Target, a thioesterase from Desulfobacteraceae (possibly one domain of it): MRCKLNEKSEILIKIRNYHADNHNHVNNARYLEFFEEGSWDFLEKNPHVREMFELLIKKGIIHVVVNINCNYRNSSVVGDVLRLETELARSSARSYTWSKKVYKNDTDKPVVDAEITCVFVDSASGDVVPISEEIKAAWPELAEKMIKLNKNSHL

Starting design, a 66-residue minibinder: DLTAEEAYDILDFFIQFAEMDENPEKNQPAIDVLEKAKEYAKKKGSISTEAFEASVQKFFDLLASQ

The two are predicted to dock like this:
């Protein structure tokens, strides 16, 4: 039995001079950009989640960040290799939350951790929509895509 | 019809999604519906597309009632 809902993403980020400020330290805003890269890698590793998100987007249902709780534990400098770990932390009827954890790859020293909460919004109305209702409405098409995806998968 | 393996992957996807809720106990009736569908598919080796879709629809109906 195989499930690909929440395979943790791990990516390595080499810190370059263009990531850093005049004092050789990574600007805090850069971590938000790294988080985005981690979310893309997560979706690559979790194709059922990706298919669900893509189908909702095609139906005009977009996801919007509504909260970022970010904790900056230690700085990083040019030359560091950071490991960014991404997974889904929790969900509700109207939201889902990413867990982001950044370590120095060689020592496992914590650098940054964050939770990023998103909601689904109907782009036409601007209303936040229940995830369950939108998946239900997409179900026949989504089921077909997920079945096809599983048949092409090798483990 | 779906094989038990095909059904398992999709049903587990939705079960895990419902279990990630901050208060997953409220989702237990919905989760039970999908667990029963998994048990049925395992016992028979397959599940008809109609029975599969009915289980998923009932799952979402129960989630929405929360």
């Amino acid at each position: 039995m195989r499930c690909k809902l929440n395979e943790k993403s791990e990516i390595l980020i080499k810190i370059r001079n263009y990531h850093a400020d005049n004092h050789n330290h990574v600007n805090n805003a850069r971590y938000l950009e790294f988080f985005e890269e981690g979310s893309w890698d997560f979706l690559e590793k979790n194709p059922h989640v990706r298919e669900m998100f893509e189908l909702l987007i095609k139906k005009g249902i977009i996801h919007v960040v509504v909260n970022i709780n970010c904790n900056y534990r230690n700085s990083s400098v040019v030359g560091d290799v950071l490991r960014l770990e991404t997974e889904l932390a929790r969900s509700s009827a109207r939201s889902y939350t990413w867990s982001k954890k950044v370590y120095k790859n060689d020592t496992d020293k914590p650098v940054v951790d964050a939770e990023i909460t998103c909601v689904f919004v109907d782009s036409a109305s601007g209303d936040v929509v229940p995830i369950s209702e939108e998946i239900k409405a997409a179900w026949p098409e989504l089921a077909e895509k997920m079945i096809k995806l599983n048949k092409n998968s090798h483990l | 019809d779906l094989t038990a393996e095909e059904a398992y992957d999709i049903l587990d996807f939705f079960i895990q999604f419902a279990e990630m809720d901050e208060n997953p106990e409220k989702n237990q009736p919905a989760i039970d519906v999908l667990e029963k569908a998994k048990e049925y598919a395992k016992k028979k080796g397959s599940i008809s597309t109609e029975a599969f879709e009915a289980s998923v629809q009932k799952f979402f109906d129960l989630l929405a009632s929360q």

The site combined helical target residues, including H48, V49, M52 and much of the stretch from I131 to H154, with the L88–S91 strand and a loop around L5. The binder met it mainly through helices 1 and 3. All structures and binding effects described here were computed, not measured in a laboratory.

## Candidate 1

Judged against the running best, then the starting design, Y8S/F13I/F60Y conferred diminished predicted binding. Binder F13 had packed against target L5, H48, V49, M52 and M146, and binder F60 against target S132, I135 and K136, while Y8 only grazed the target. The variant could not be placed reliably, but exchanging the broad F13 ring for a smaller, branched side chain plausibly contributed.

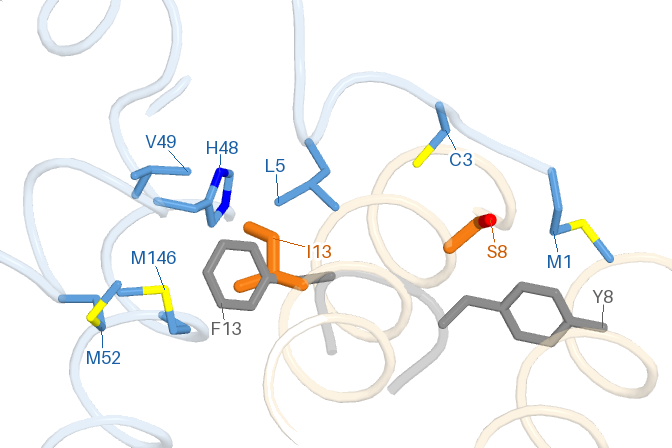
F13I and Y8S near target M1, L5, H48, V49, M52 and M146, with old side chains gray, new ones orange and target residues blue. The close-ups each come from a single predicted structure, whose polar contacts are dashed; the text goes by what most predictions agree on, which may be fewer bonds.

## Candidate 2

For the I10D/L63H variant, the modelled interface bound far worse, and its geometry was uncertain. Binder I10 had lain against target W139, M146 and I147, and binder L63 against target S132. Burying a carboxylate among nonpolar groups means stripping away its water without compensation, which made I10D the likelier cause.

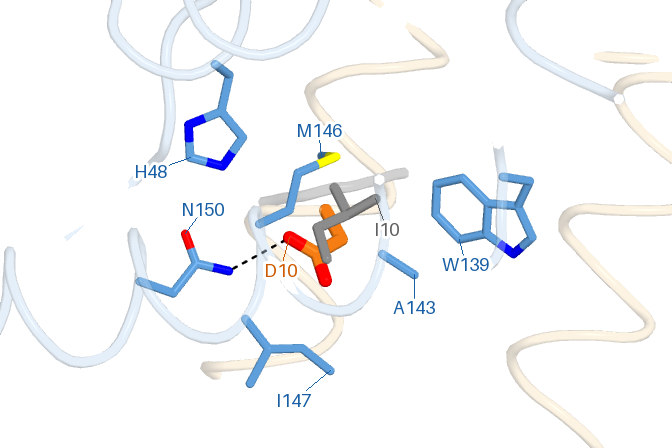
I10D beside target W139, A143, M146, I147 and N150.

## Candidate 3

Upon I10M/P29E/D61F, the complex was predicted to form less readily, with no dependable arrangement. Methionine kept binder position 10 nonpolar but made it more flexible, and phenylalanine could not reproduce the salt bridge from binder D61 to target K136. Binder P29 had made no lasting target contact. The individual effects could not be separated.

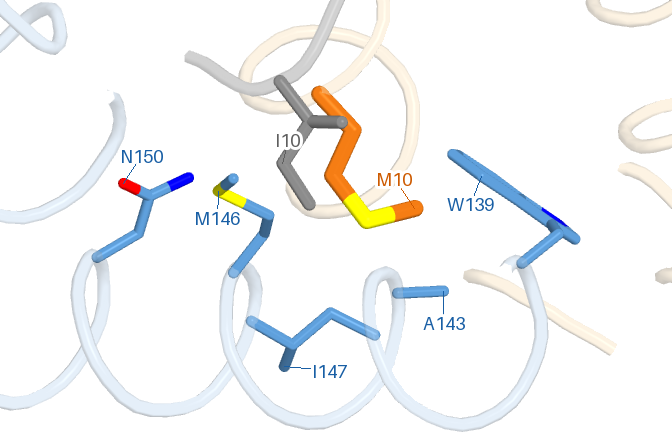
I10M beside target W139, A143, M146, I147 and N150.

## Candidate 4

E6D/M20K/F60I, compared with the running best, was predicted to roughly preserve affinity and was not adopted. Binder K20 gave up methionine's packing on target L5 and R90, but still touched L88, gained a hydrogen bond to its backbone and kept the backbone bond with S91. Lysine's long hydrocarbon stem probably stood in partly for methionine.

Binder I60 retained target I135 and K136 but not S132, and binder D6 traded the salt bridge with target K151 for packing on I147. Elsewhere, the salt bridge from binder D61 disappeared while helix 1 picked up target L5, L142 and A143, so gains may have offset losses.

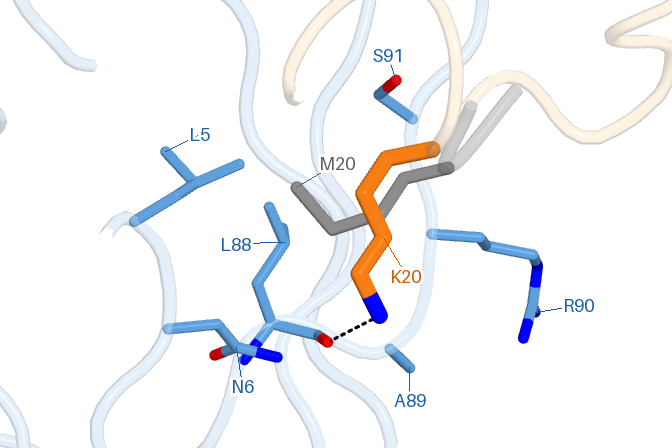
M20K beside target L5, L88, R90 and S91.

## Candidate 5

Predicted binding after F13V/F60H was weaker, and the binder's placement was unresolved. Valine was probably too short to span the pocket between target L5, M52 and M146, while histidine offered a more polar ring to target I135. Either change could have cost nonpolar packing.

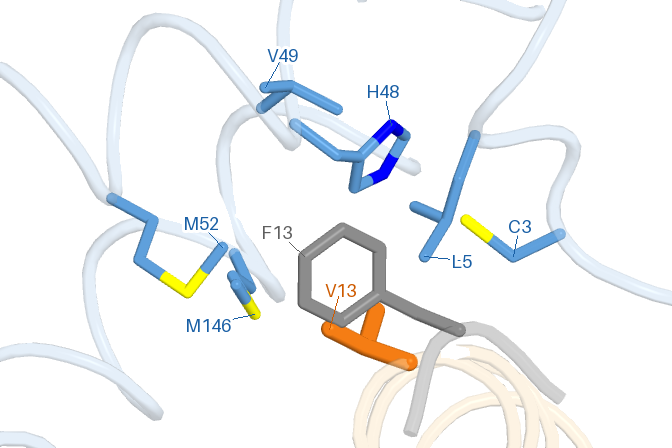
F13V among target L5, H48, V49, M52 and M146.

## Candidate 6

What E6Q/E53A produced was essentially unaltered predicted binding, so the starting design stayed. Binder Q6 only brushed target N150 and K151, where glutamate had formed a salt bridge with K151. Binder A53 scarcely reached target W139, on which glutamate had packed. Neither glutamate therefore seemed essential; exposed salt bridges often add little because water competes for both charges.

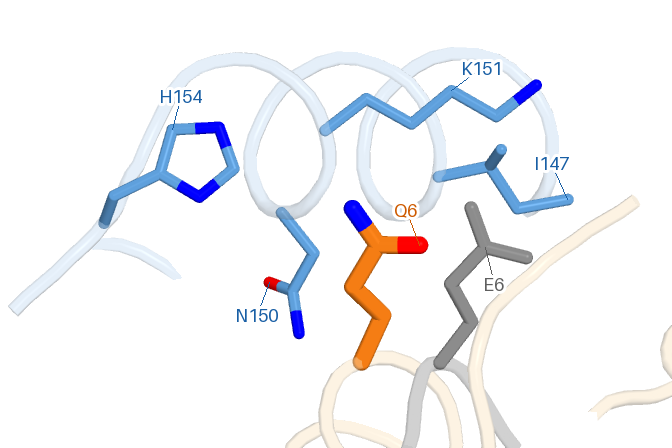
E6Q near target I147, N150, K151 and H154.

## Candidate 7

Judged against the running best, F13Y/Q16I/M20I conferred greatly diminished predicted binding. All three original binder residues had packed on target L5, with M20 also reaching L88 and R90. No trustworthy complex emerged. Tyrosine may have pushed a hydroxyl into a largely nonpolar pocket, and isoleucine may have lacked the reach of an unbranched chain at position 20.

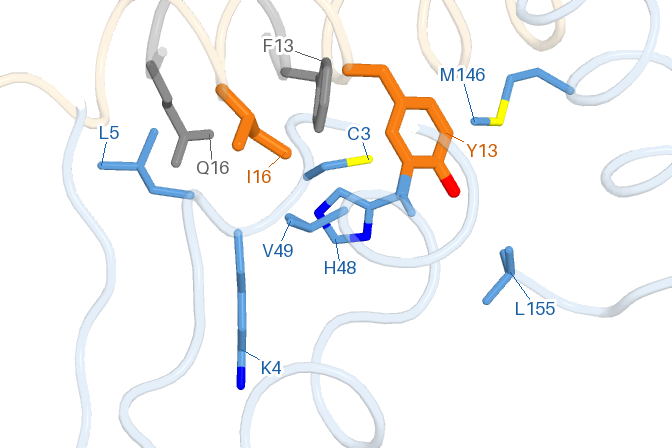
F13Y and Q16I near target L5, H48, V49 and M146.

## Candidate 8

For the F13A/M20A variant, the interface was expected to bind far worse, and no convincing binding mode was found. Two large binder side chains became methyl groups. Because alanine favors helices, the likely cost was lost packing, in the pocket by target M52 and along the strand at L88, more than damage to helix 1.

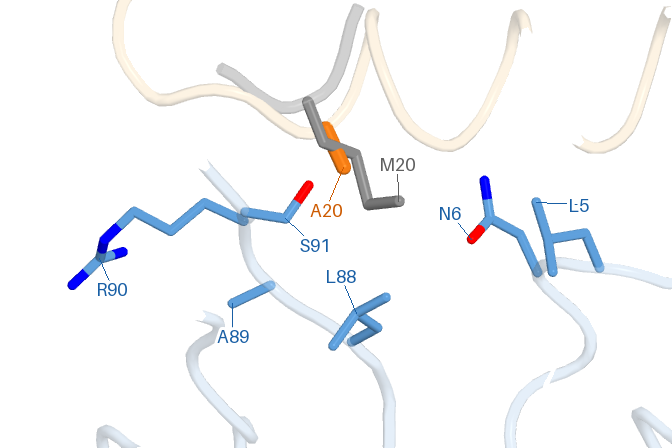
M20A beside target L5, L88, R90 and S91.

## Candidate 9

Upon E6S/E53K/Q57M, the modelled complex formed far more readily, and this candidate became the running best. Binder S6 replaced the salt bridge to target K151 with hydrogen bonding to N150. Binder K53 made a backbone hydrogen bond with target W139 and packed on A143, and its positive charge suited the nearby target E144. Binder M57 kept glutamine's contact with target K136 and extended a nonpolar surface onto W139.

Binder I10 also exchanged target W139 for N150, and binder F52 gained target I147. The gain belonged to the three mutations together, since none was tested alone.

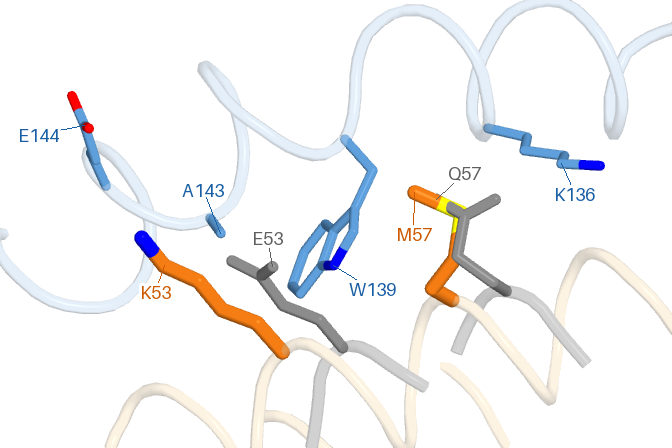
E53K and Q57M beside target K136, W139, A143 and E144.

## Candidate 10

F60D/L63Q, compared with the new running best, was predicted to reduce affinity sharply, leaving the binder's position in doubt. Both mutations made the end of helix 3 more polar where it had covered target S132. Although aspartate might in principle pair with target K136, it could not replace the nonpolar surface that binder F60 had presented to target I135.

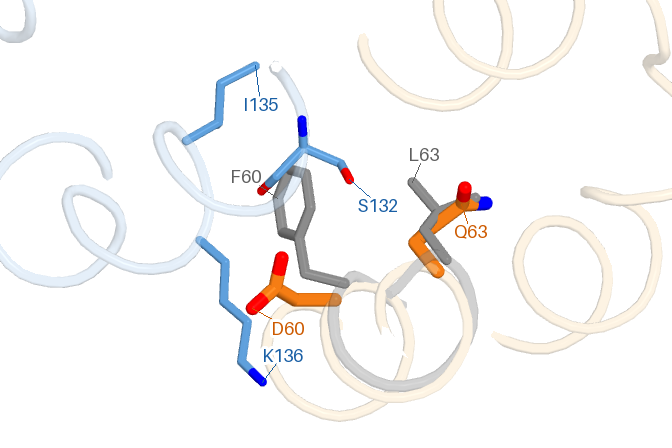
F60D and L63Q, with the variant laid onto the earlier design's pose, near target S132, I135 and K136.

## Candidate 11

Computed binding after F13S/F14Y/E22Q was much weaker, with no reliable model of the complex. Serine removed the ring from the pocket of binder F13, and tyrosine added a hydroxyl where binder F14 had met target W139 and M146. Glutamine removed the charge that binder E22 had paired with target R90. Earlier results pointed toward position 13, without clearing the other two.

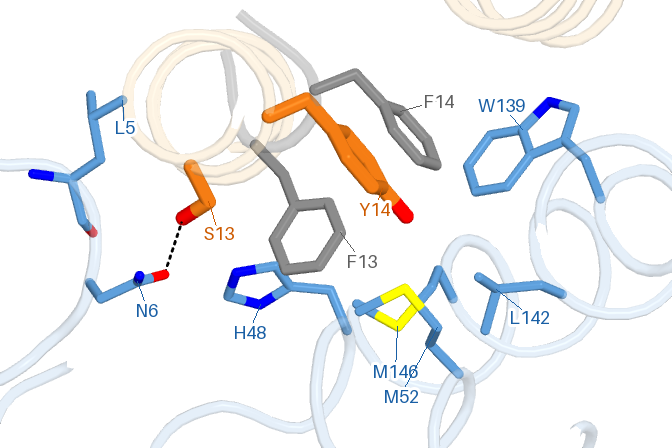
F13S and F14Y near target L5, H48, M52, W139, L142 and M146.

## Candidate 12

What D61W/A64R produced was far weaker predicted binding. Binder W61 hardly touched target K136, with which aspartate had formed a salt bridge. Binder R64 found no steady partner, whereas alanine had grazed target E133, and binder F60 lost target S132. Candidate 4 had shed the same bridge without a net penalty, so these contacts did not fully explain the drop.

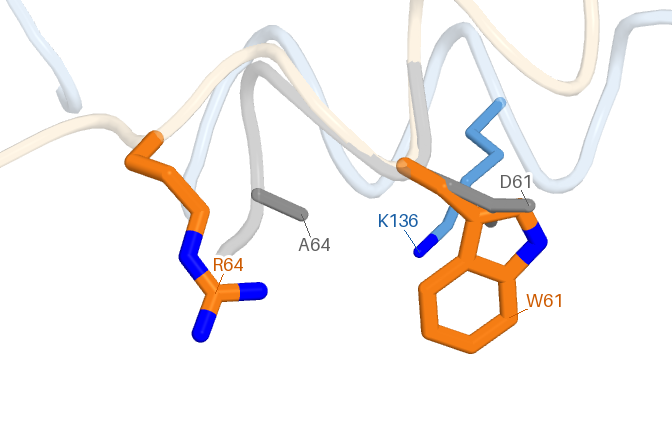
A64R and D61W near target K136, with the old binder laid onto the new pose.

## Candidate 13

Judged against the running best, F17Y/F52L conferred improved predicted binding and was carried forward. Binder Y17 kept phenylalanine's packing on target I131 and I135, added S132 and formed a hydrogen bond to the S132 backbone. Tyrosine plausibly suited this spot because its hydroxyl had a partner within reach.

The smaller binder L52 released target W139 but kept I147, which binder T49 now also touched. Binder S6 lost part of its hydrogen bonding to target N150.

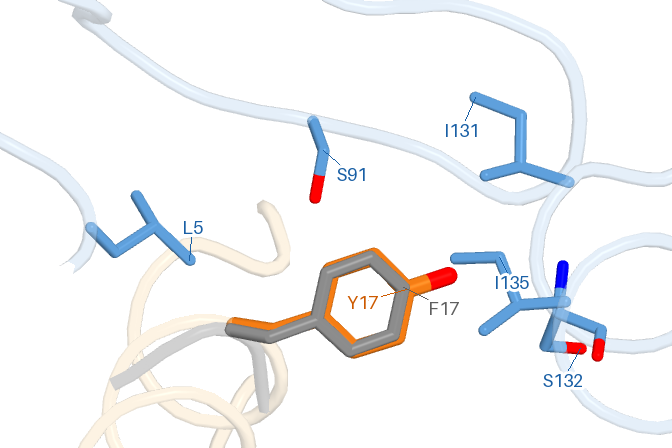
F17Y beside target S91, I131, S132 and I135.

## Candidate 14

For the Y17F/M57Q/S65A variant, the modelled interface bound far worse. Binder F17 still packed on target I131 and I135 but lost the packing and hydrogen bond at S132. Binder Q57 only skimmed target K136 and W139, which methionine had covered. Position 65 had no stable contact in either form, so the two reversions probably accounted for the loss, in unknown shares.

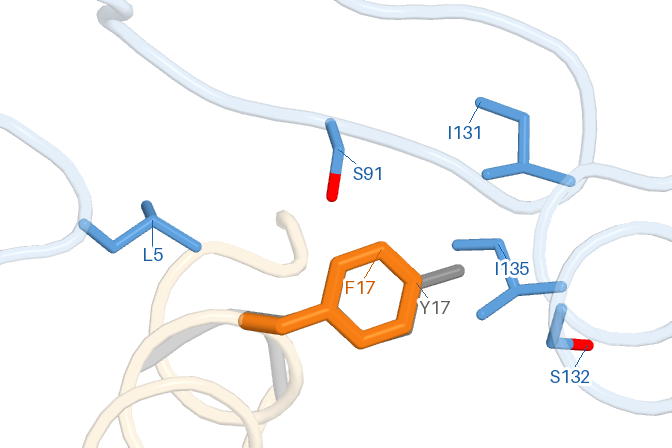
Y17F beside target S91, I131, S132 and I135.

## Candidate 15

Upon D12S/L52Y/K53Y, the complex was predicted to form less readily. Binder Y52 added target W139 and A143 to leucine's contact with I147, including a hydrogen bond to the A143 backbone. Binder Y53 turned lysine's salt bridge with target E144 into a hydrogen bond, and binder S12 packed on target M1, where aspartate had just grazed R2.

However, binder S6, Y17 and T49 lost their respective links to target N150, the S132 backbone and I147. The larger rings may have shifted the binder, gaining local contacts at the expense of others.

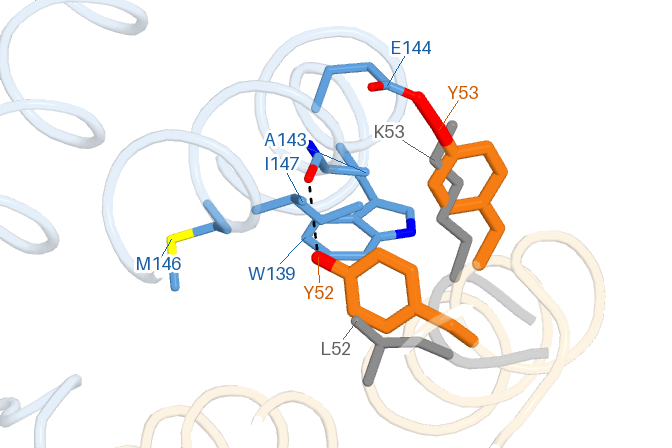
K53Y and L52Y beside target W139, A143, E144 and I147.

## Candidate 16

L52W/F60L, compared with the running best, was predicted to reduce affinity. Binder W52 added target W139 and A143, while binder L60 kept target I135 and K136 but lost S132. Binder I10 and T49 left target I147, and the hydrogen bond from binder Y17 disappeared again. This echo of candidate 15 suggested that bulk at position 52 unsettled the fit, though F60L may have contributed.

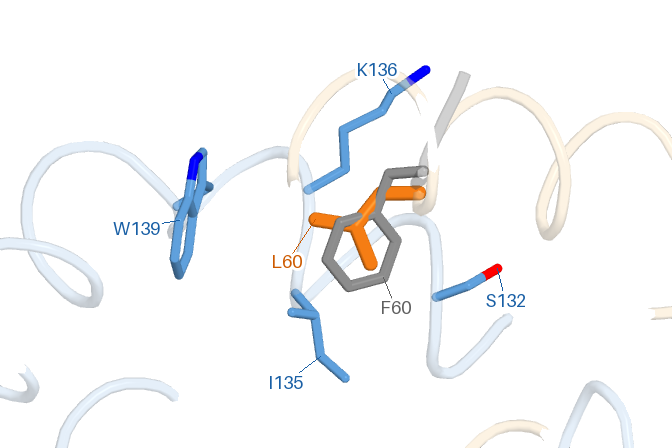
F60L beside target S132, I135, K136 and W139.

## What the predictions favored

The best design overall was candidate 13, carrying E6S/F17Y/F52L/E53K/Q57M. It had a confidently modelled interface and was predicted to bind far better than the start.

Final sequence: DLTAESAYDILDFFIQYAEMDENPEKNQPAIDVLEKAKEYAKKKGSISTEALKASVMKFFDLLASQ

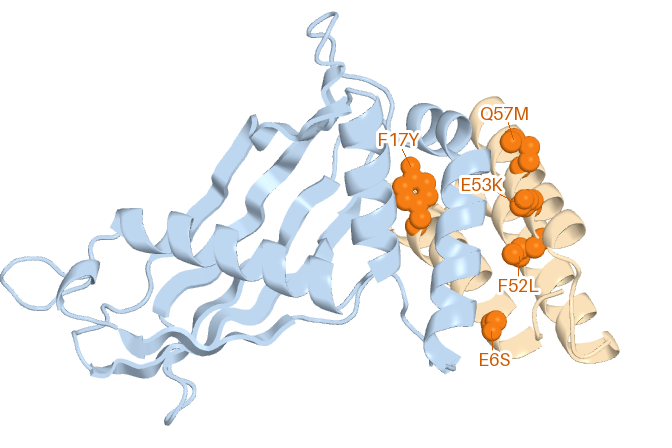
The final complex, with the target pale blue, the binder pale orange and side chains that differ from the start as orange spheres.

The predictions favored a nonpolar face on binder helix 1, with F13 in the pocket formed by target L5, H48, V49, M52 and M146, and I10 and F14 alongside on target M146. Every candidate that replaced F13 or I10 fared worse, although always with other mutations present. Position 20 appeared to need a long, unbranched side chain against the target strand. Polar groups were favored where they had partners, as with binder Y17 at the target S132 backbone and binder S6 at target N150.

On binder helix 3, the preferred combination was a modest leucine at 52 against target I147, lysine at 53 by target E144, methionine at 57 over target K136 and W139, and phenylalanine at 60 against target I135. Isoleucine at 60 was tolerated in one combination. The predictions argued against charge at binder position 10, polar groups at 60, aromatic replacements for D61, and large rings at 52 that added contacts nearby while others were lost.